Substitutions in a nanobody directed at a bacterial JAB domain-containing protein

Target, a bacterial JAB domain-containing protein: MKDLFDYYEGEQERCGLIIDGAIFETPNVHPDPKEGFEIDAADVVRYIDQIEGIWHTHPGASSVLSGADKAYMEMWPDVSHFIVGLEGITEYKVENGVVLDANHIPR

Starting nanobody, numbered sequentially along its chain: EVQLVESGGGTVQPGGSLRLSCEVSGTDFKVYGMGWDRQAPGKQRELVATIFFKGSTKYADSVKGRFAISRDKDKNTVYLEMNNLKPEDTAVYYCDVKYYDEETEELYDSWGQGTQVTVSS

Structure prediction before any mutation:
Amino acid sequence: MKDLFDYYEGEQERCGLIIDGAIFETPNVHPDPKEGFEIDAADVVRYIDQIEGIWHTHPGASSVLSGADKAYMEMWPDVSHFIVGLEGITEYKVENGVVLDANHIPR
Amino acid sequence: EVQLVESGGGTVQPGGSLRLSCEVSGTDFKVYGMGWDRQAPGKQRELVATIFFKGSTKYADSVKGRFAISRDKDKNTVYLEMNNLKPEDTAVYYCDVKYYDEETEELYDSWGQGTQVTVSS
Repeated sequence: MKDLFDYYEGEQERCGLIIDGAIFETPNVHPDPKEGFEIDAADVVRYIDQIEGIWHTHPGASSVLSGADKAYMEMWPDVSHFIVGLEGITEYKVENGVVLDANHIPR
Repeated sequence: EVQLVESGGGTVQPGGSLRLSCEVSGTDFKVYGMGWDRQAPGKQRELVATIFFKGSTKYADSVKGRFAISRDKDKNTVYLEMNNLKPEDTAVYYCDVKYYDEETEELYDSWGQGTQVTVSS
């Protein structure tokens, strides 16, 4: 997942899916994409059989999850969640309704 | 659209067990979440248990360790095994389903009509 660093550009949060180890970017449909991200939930469900992960970037910030990020991860507990920040990439997983740090890839 | 049919409710003594089931039928849909809510008289509806597409589960604290949610993906059926039932578990139990409609390409939430569970001494 080091290739996610290639998407750490610009002032807006970028987001997407991981399918069969490949990174796919999706439109950020959040009303304020500088401050948050949203992936069209229909796209997530359409591909849910194949999705291994959901990712997004934190322009100018760390890979630590926000309260909004935590809430989003709880809606999709069956996949890995990756946040790309200044210092690296943090992988989060959800177990029994609890969001946990699972891995960290330094820059 | 989908149709939800709940069954398995009834009356049981404290400490008893019941198994609820809910079958989802329809055409051109994909379920991504199934679960159970309940509503006791004079109270707000509350989440009881949810099972997600790949098998992750979530339970209300009040039922954790006593209730078990499971599903049969081939039949689009969700089950709630309720053990060590208490009078506080008395409620109407509603099946809920989150699904994607392949024709409209939209997400929907659907709720069953409910099945009564009564725990009385």

All structures and binding outcomes here are computed predictions, not measurements.

Step 1. Y100R+E105H is likely to be detrimental to binding, relative to the starting baseline. In CDR3, Tyr100 packs against target Ala42 and Val45 and hydrogen-bonds to Arg46, while Glu105 only grazes Ala42. The variant cannot be placed reliably. Arginine may suit a nonpolar patch beside another arginine poorly, although neither substitution is tested alone.

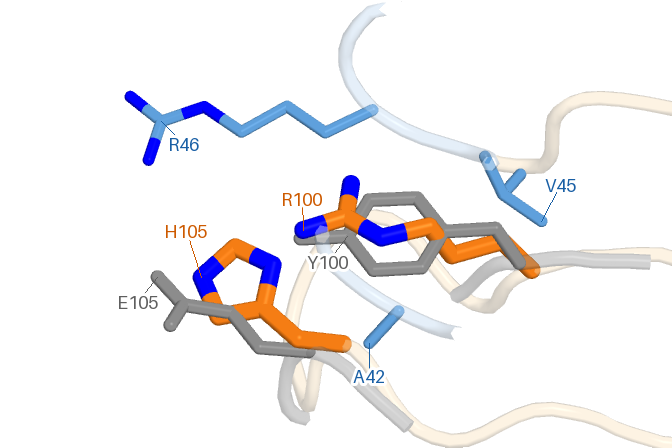
Y100R+E105H near target Ala42, Val45 and Arg46, with old side chains in gray, new ones in orange and target residues in blue. These views use one predicted model apiece and draw its polar contacts as dashes; the text counts only contacts that most of the models share.

Step 2. Introducing K30H+Y32R sharply decreases predicted affinity. In the baseline's CDR1, Lys30 forms a salt bridge with target Asp49, and Tyr32 lies against Val45 and Trp76. No dependable pose emerges for the variant; placing a charge against those two hydrophobic residues is one possible cause.

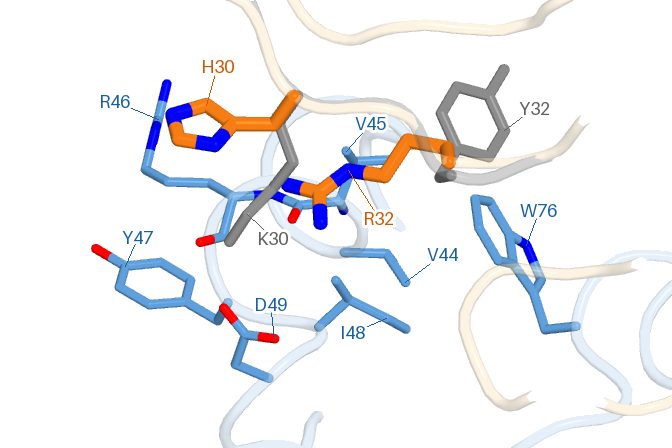
K30H+Y32R laid onto the earlier pose, near target Val45, Asp49 and Trp76.

Step 3. Should F52L be made, recognition of the target is expected to deteriorate greatly. Phe52 in CDR2 rests on target Pro77, and with leucine the binding mode becomes uncertain. Aromatic faces stack well on proline rings, so hydrophobicity alone is probably insufficient here.

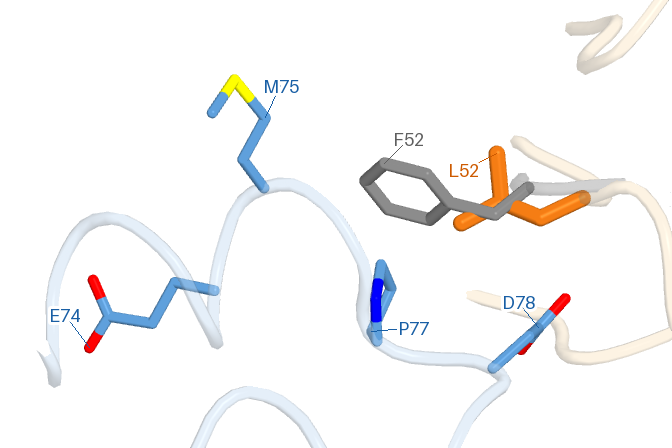
F52L near target Pro77 and Asp78.

Step 4. The V31I+G33P+K54R+L107V variant is predicted to perform far worse than the baseline. Val31 and Gly33 in CDR1 make no lasting target contact. Lys54 in CDR2 hydrogen-bonds to the backbone of target Ile51 and engages Asp78, while Leu107 in CDR3 covers Ala41 and Val45. Proline could distort CDR1, but without a trustworthy pose the loss cannot be assigned.

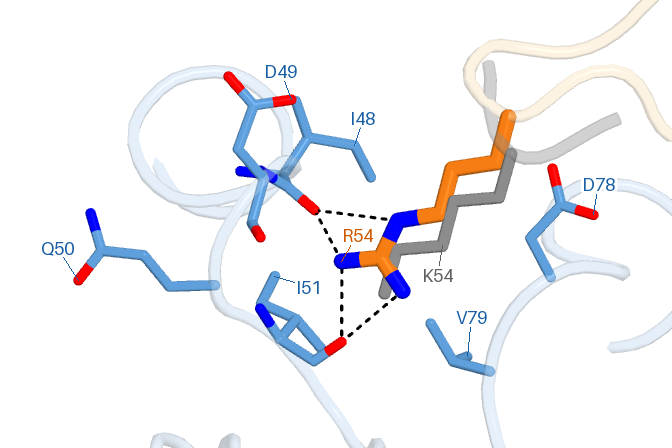
K54R near target Ile51 and Asp78.

Step 5. With F52W+Y100F, the nanobody is predicted to bind more tightly, and it becomes the baseline. Trp52 keeps the contact with target Pro77, offering it a broader ring. Phe100 still packs on Ala42 and Val45 but lacks the hydroxyl that bonded to Arg46. That bond appears dispensable, though either substitution could account for the gain.

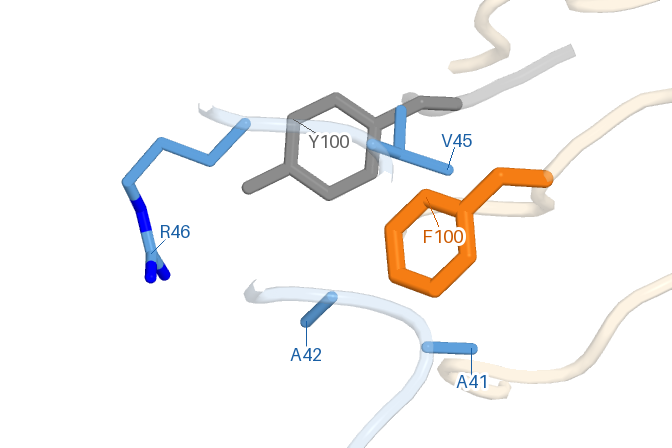
Y100F near target Ala42, Val45 and Arg46.

Step 6. W52T+T57I is likely to be highly detrimental to binding. Thr52 trades packing on target Pro77 for a hydrogen bond to Asp78, while Ile57, like the threonine before it, only brushes Asn96 and Gly97. The pose shifts: binder Lys30 loses the contacts it now makes with target Val45, and binder Phe53 loses its backbone bond to Asp78. As in step 3, removing the ring at 52 is a plausible cause.

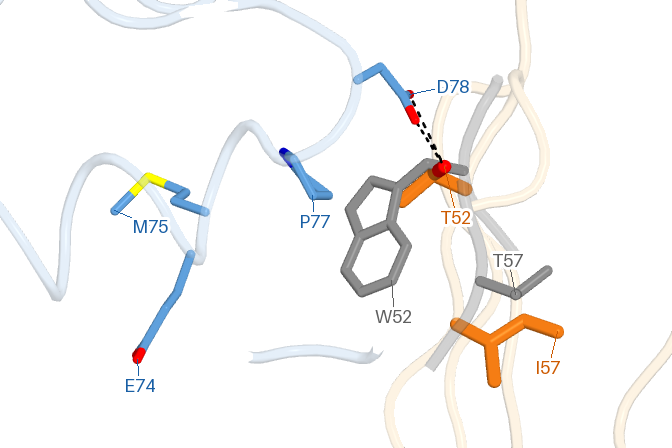
W52T+T57I near target Pro77 and Asp78.

Step 7. Introducing K54R alone decreases predicted affinity. Arginine preserves the contacts with target Asp78 but hydrogen-bonds to the backbone of Asp49 instead of Ile51. Since the charge is unchanged, lysine's reach and compact tip may simply fit this site better.

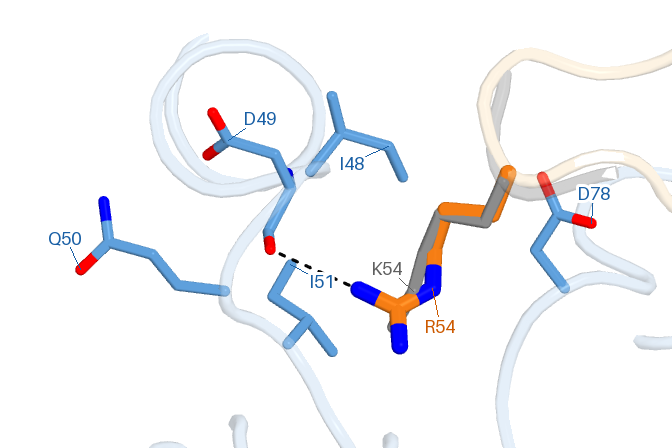
K54R near target Asp49, Ile51 and Asp78.

Step 8. Should Y32L+W52F be made, recognition is expected to remain about the same. Leu32 touches target Val45 and Trp76, where Tyr32 in this baseline touches only Trp76, and Phe52 retains Pro77. Binder Lys30 loses its bond to the Val45 backbone, and binder Leu107 its packing on Trp76. Gains and losses may cancel, and the pair is not retained.

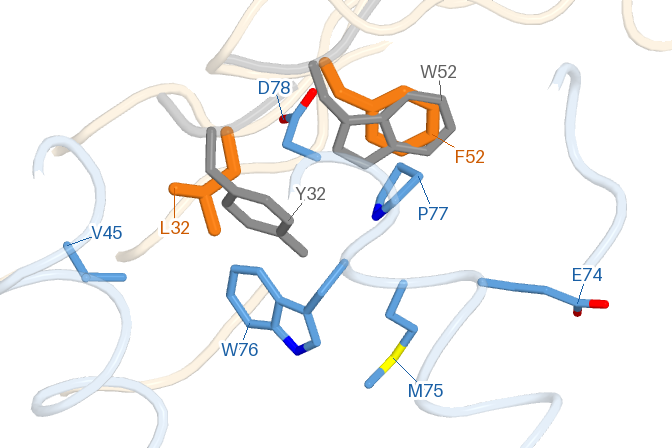
Y32L+W52F near target Val45, Trp76 and Pro77.

Step 9. The Y32L+F53Y+E102Y+L107I variant is predicted to outperform the baseline and replaces it. Leu32 again spans target Val45 and Trp76. In CDR2, Tyr53 keeps phenylalanine's packing on Ile48 and Asp49 and its backbone bond to Asp78, and adds a hydrogen bond to Asp49. In CDR3, Tyr102 reaches Val45, where glutamate had no stable contact, and Ile107 preserves packing on Ala41 and Trp76. Binder Lys30 loses its bond to the Val45 backbone. The added hydroxyl and nonpolar coverage may both help, but their shares are unresolved.

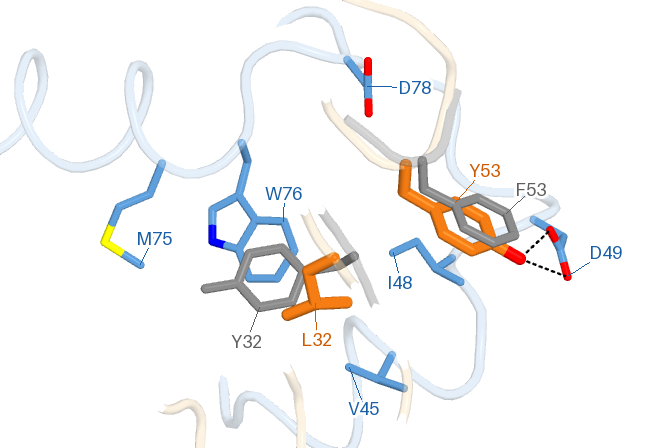
F53Y+Y32L near target Val45, Ile48, Asp49 and Trp76.

Step 10. With K54M+K58S+Y59L+F100Y, the nanobody is predicted to bind much more loosely, and its placement is unreliable. Methionine cannot supply the side-chain hydrogen bond from Lys54 to the target Ile51 backbone. Also at stake are CDR2 Lys58 on target Asn96 and Gly97, the backbone bond from Tyr59 to Asn96, and Phe100 on Ala41, Ala42 and Val45. The starting design accommodates Tyr100, which makes the CDR2 substitutions likelier causes.

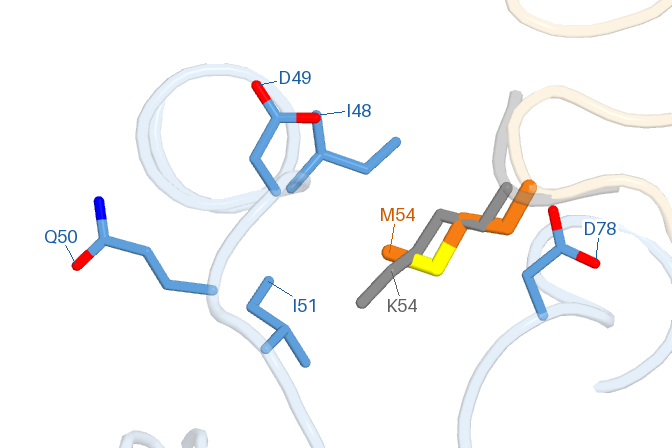
K54M near target Ile51 and Asp78.

Step 11. L32D+Y102F is likely to be detrimental to binding. The pose shifts, with Asp32 meeting target Met75 instead of Val45 and Trp76, and Phe102 leaving Val45 for Phe37, Glu38 and Tyr72. Binder residues 52 to 54 gain contacts, but Tyr53 loses its hold on target Asp49 and Asp78. A carboxylate at the hydrophobic site may drive the rearrangement.

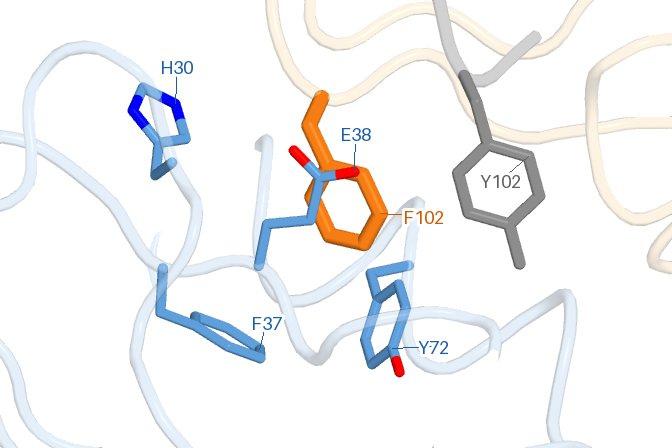
Y102F near target Phe37, Glu38 and Tyr72, with the old binder laid onto the new pose.

Step 12. Introducing K30R+V31I+W52H+K54R decreases predicted affinity. Arg30 forms a salt bridge with target Asp49, whereas Lys30 now packs on Ile48. Ile31 stays out of contact, His52 keeps Pro77, and Arg54 bonds to the backbones of Ile48 and Asp49 as well as Ile51. However, binder Leu32 loses target Val45, and binder Ser56 loses its packing and hydrogen bond with Pro77. The additional polar contacts apparently do not compensate.

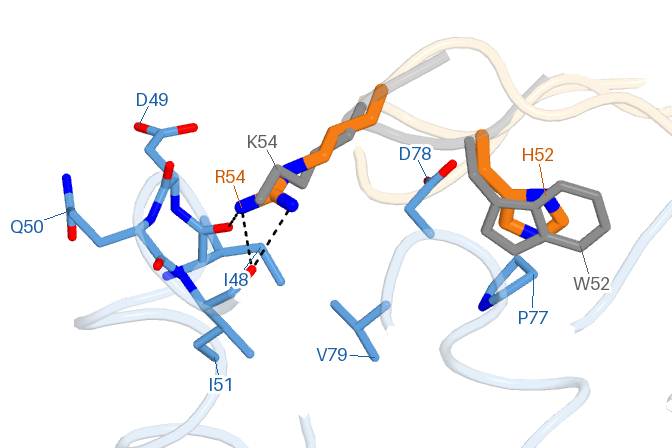
K54R+W52H near target Ile48, Asp49, Ile51 and Pro77.

Step 13. Should S56R+T57S+Y59H+Y102H be made, recognition is expected to deteriorate severely. In CDR2, Arg56 gains a salt bridge with target Glu95 but gives up serine's hydrogen bonds to the Pro77 backbone and to Asp78, keeping its packing and its own backbone bond. Ser57 remains marginal, His59 preserves the backbone bond to Asn96, and His102 leaves Val45. Although binder Lys54 adds contacts with target Ile48 and Asp49, losing the small hydroxyl-bearing residue at 56 may matter more.

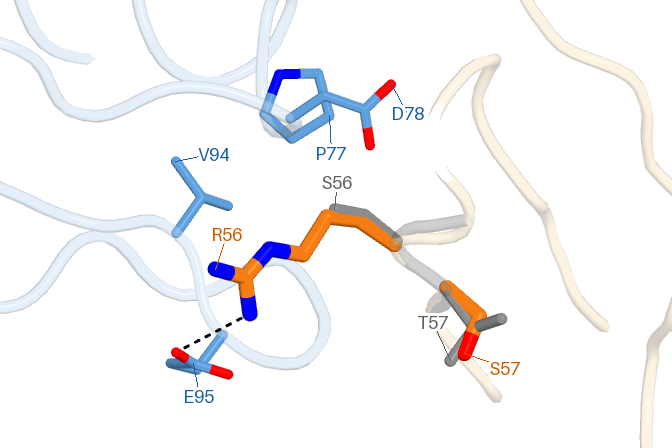
S56R+T57S near target Pro77, Asp78 and Glu95.

Step 14. The D28N variant is predicted to perform on par with the baseline and is not retained. Neither side chain at this CDR1 position contacts the target consistently, so removing the charge probably matters little. Binder Leu32 loses target Val45 without evident cost.

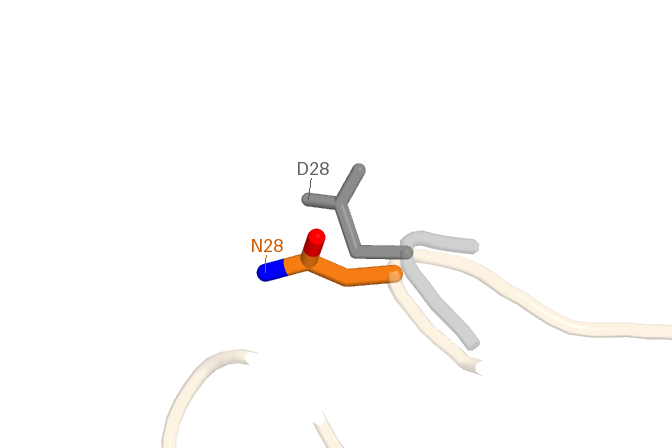
D28N, with no target residue close enough to be drawn.

Step 15. With Y102L, the nanobody is predicted to bind about as tightly as the baseline, which keeps tyrosine. Leucine gives up the packing on target Val45. That contact therefore seems to contribute little, and its loss alone is unlikely to explain steps 11 and 13.

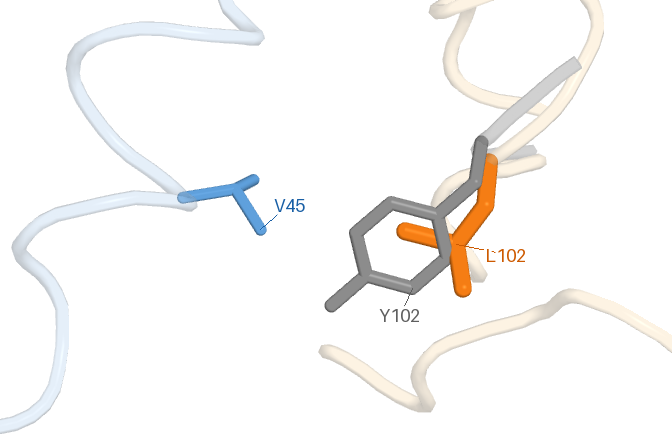
Y102L near target Val45.

Step 16. K30L is likely to be beneficial for binding and is carried forward. Lys30 packs on target Ile48, whereas Leu30 only skims Val45 and Ile48, and binder Leu32 loses Val45. The contacts do not explain the gain, although removing a charge beside nonpolar residues might help.

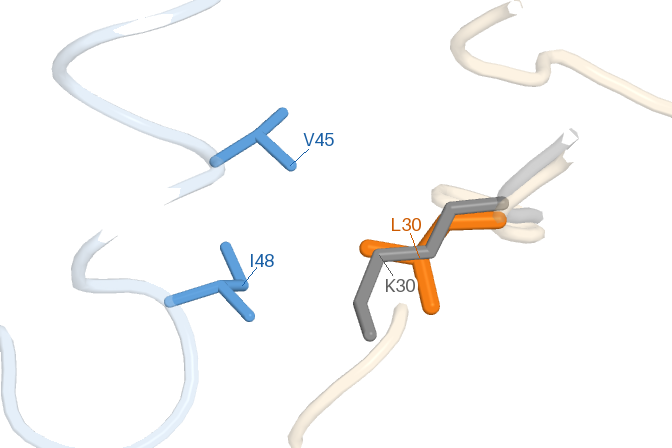
K30L near target Val45 and Ile48.

The best design carries K30L+Y32L+F52W+F53Y+Y100F+E102Y+L107I. It has a confidently modelled interface and is predicted to bind far better than the starting nanobody.

Final sequence: EVQLVESGGGTVQPGGSLRLSCEVSGTDFLVLGMGWDRQAPGKQRELVATIWYKGSTKYADSVKGRFAISRDKDKNTVYLEMNNLKPEDTAVYYCDVKYFDYETEEIYDSWGQGTQVTVSS

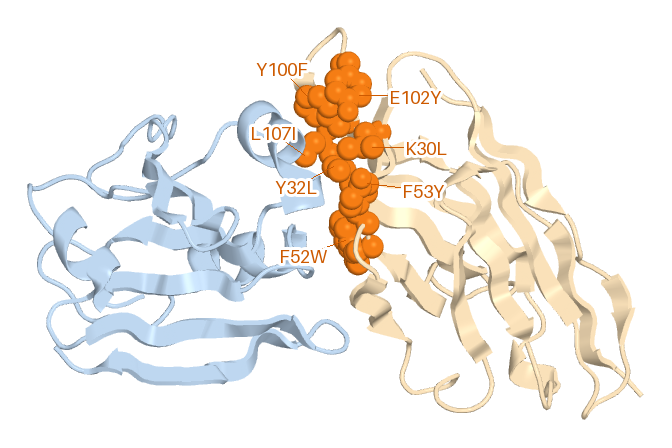
The final complex, with the target in pale blue, the binder in pale orange and side chains that differ from the start as orange spheres.

The predictions favor a CDR2 that grips the target loop around Pro77 and Asp78. This calls for tryptophan or phenylalanine at binder position 52 against Pro77, Tyr53 against Ile48 and Asp49, Lys54 reaching the Ile51 backbone, and a small Ser56 hydrogen-bonding to Pro77 and Asp78. Binder Lys58 and Tyr59 extend the interface to target Asn96 and Gly97.

Over target Ala41, Ala42, Val45 and Trp76, the predictions favor nonpolar side chains, namely binder Leu32, Phe100 and Ile107, with leucine preferred to lysine nearby at 30. Positions 28 and 102 tolerate asparagine and leucine, respectively. The clearest choices to avoid are leucine at 52 and arginine at 54. Charges at 32 or 100, threonine at 52 and arginine at 56 also appear unfavorable, though they are tested only in combination, and neither variant that gains a salt bridge is predicted to bind better.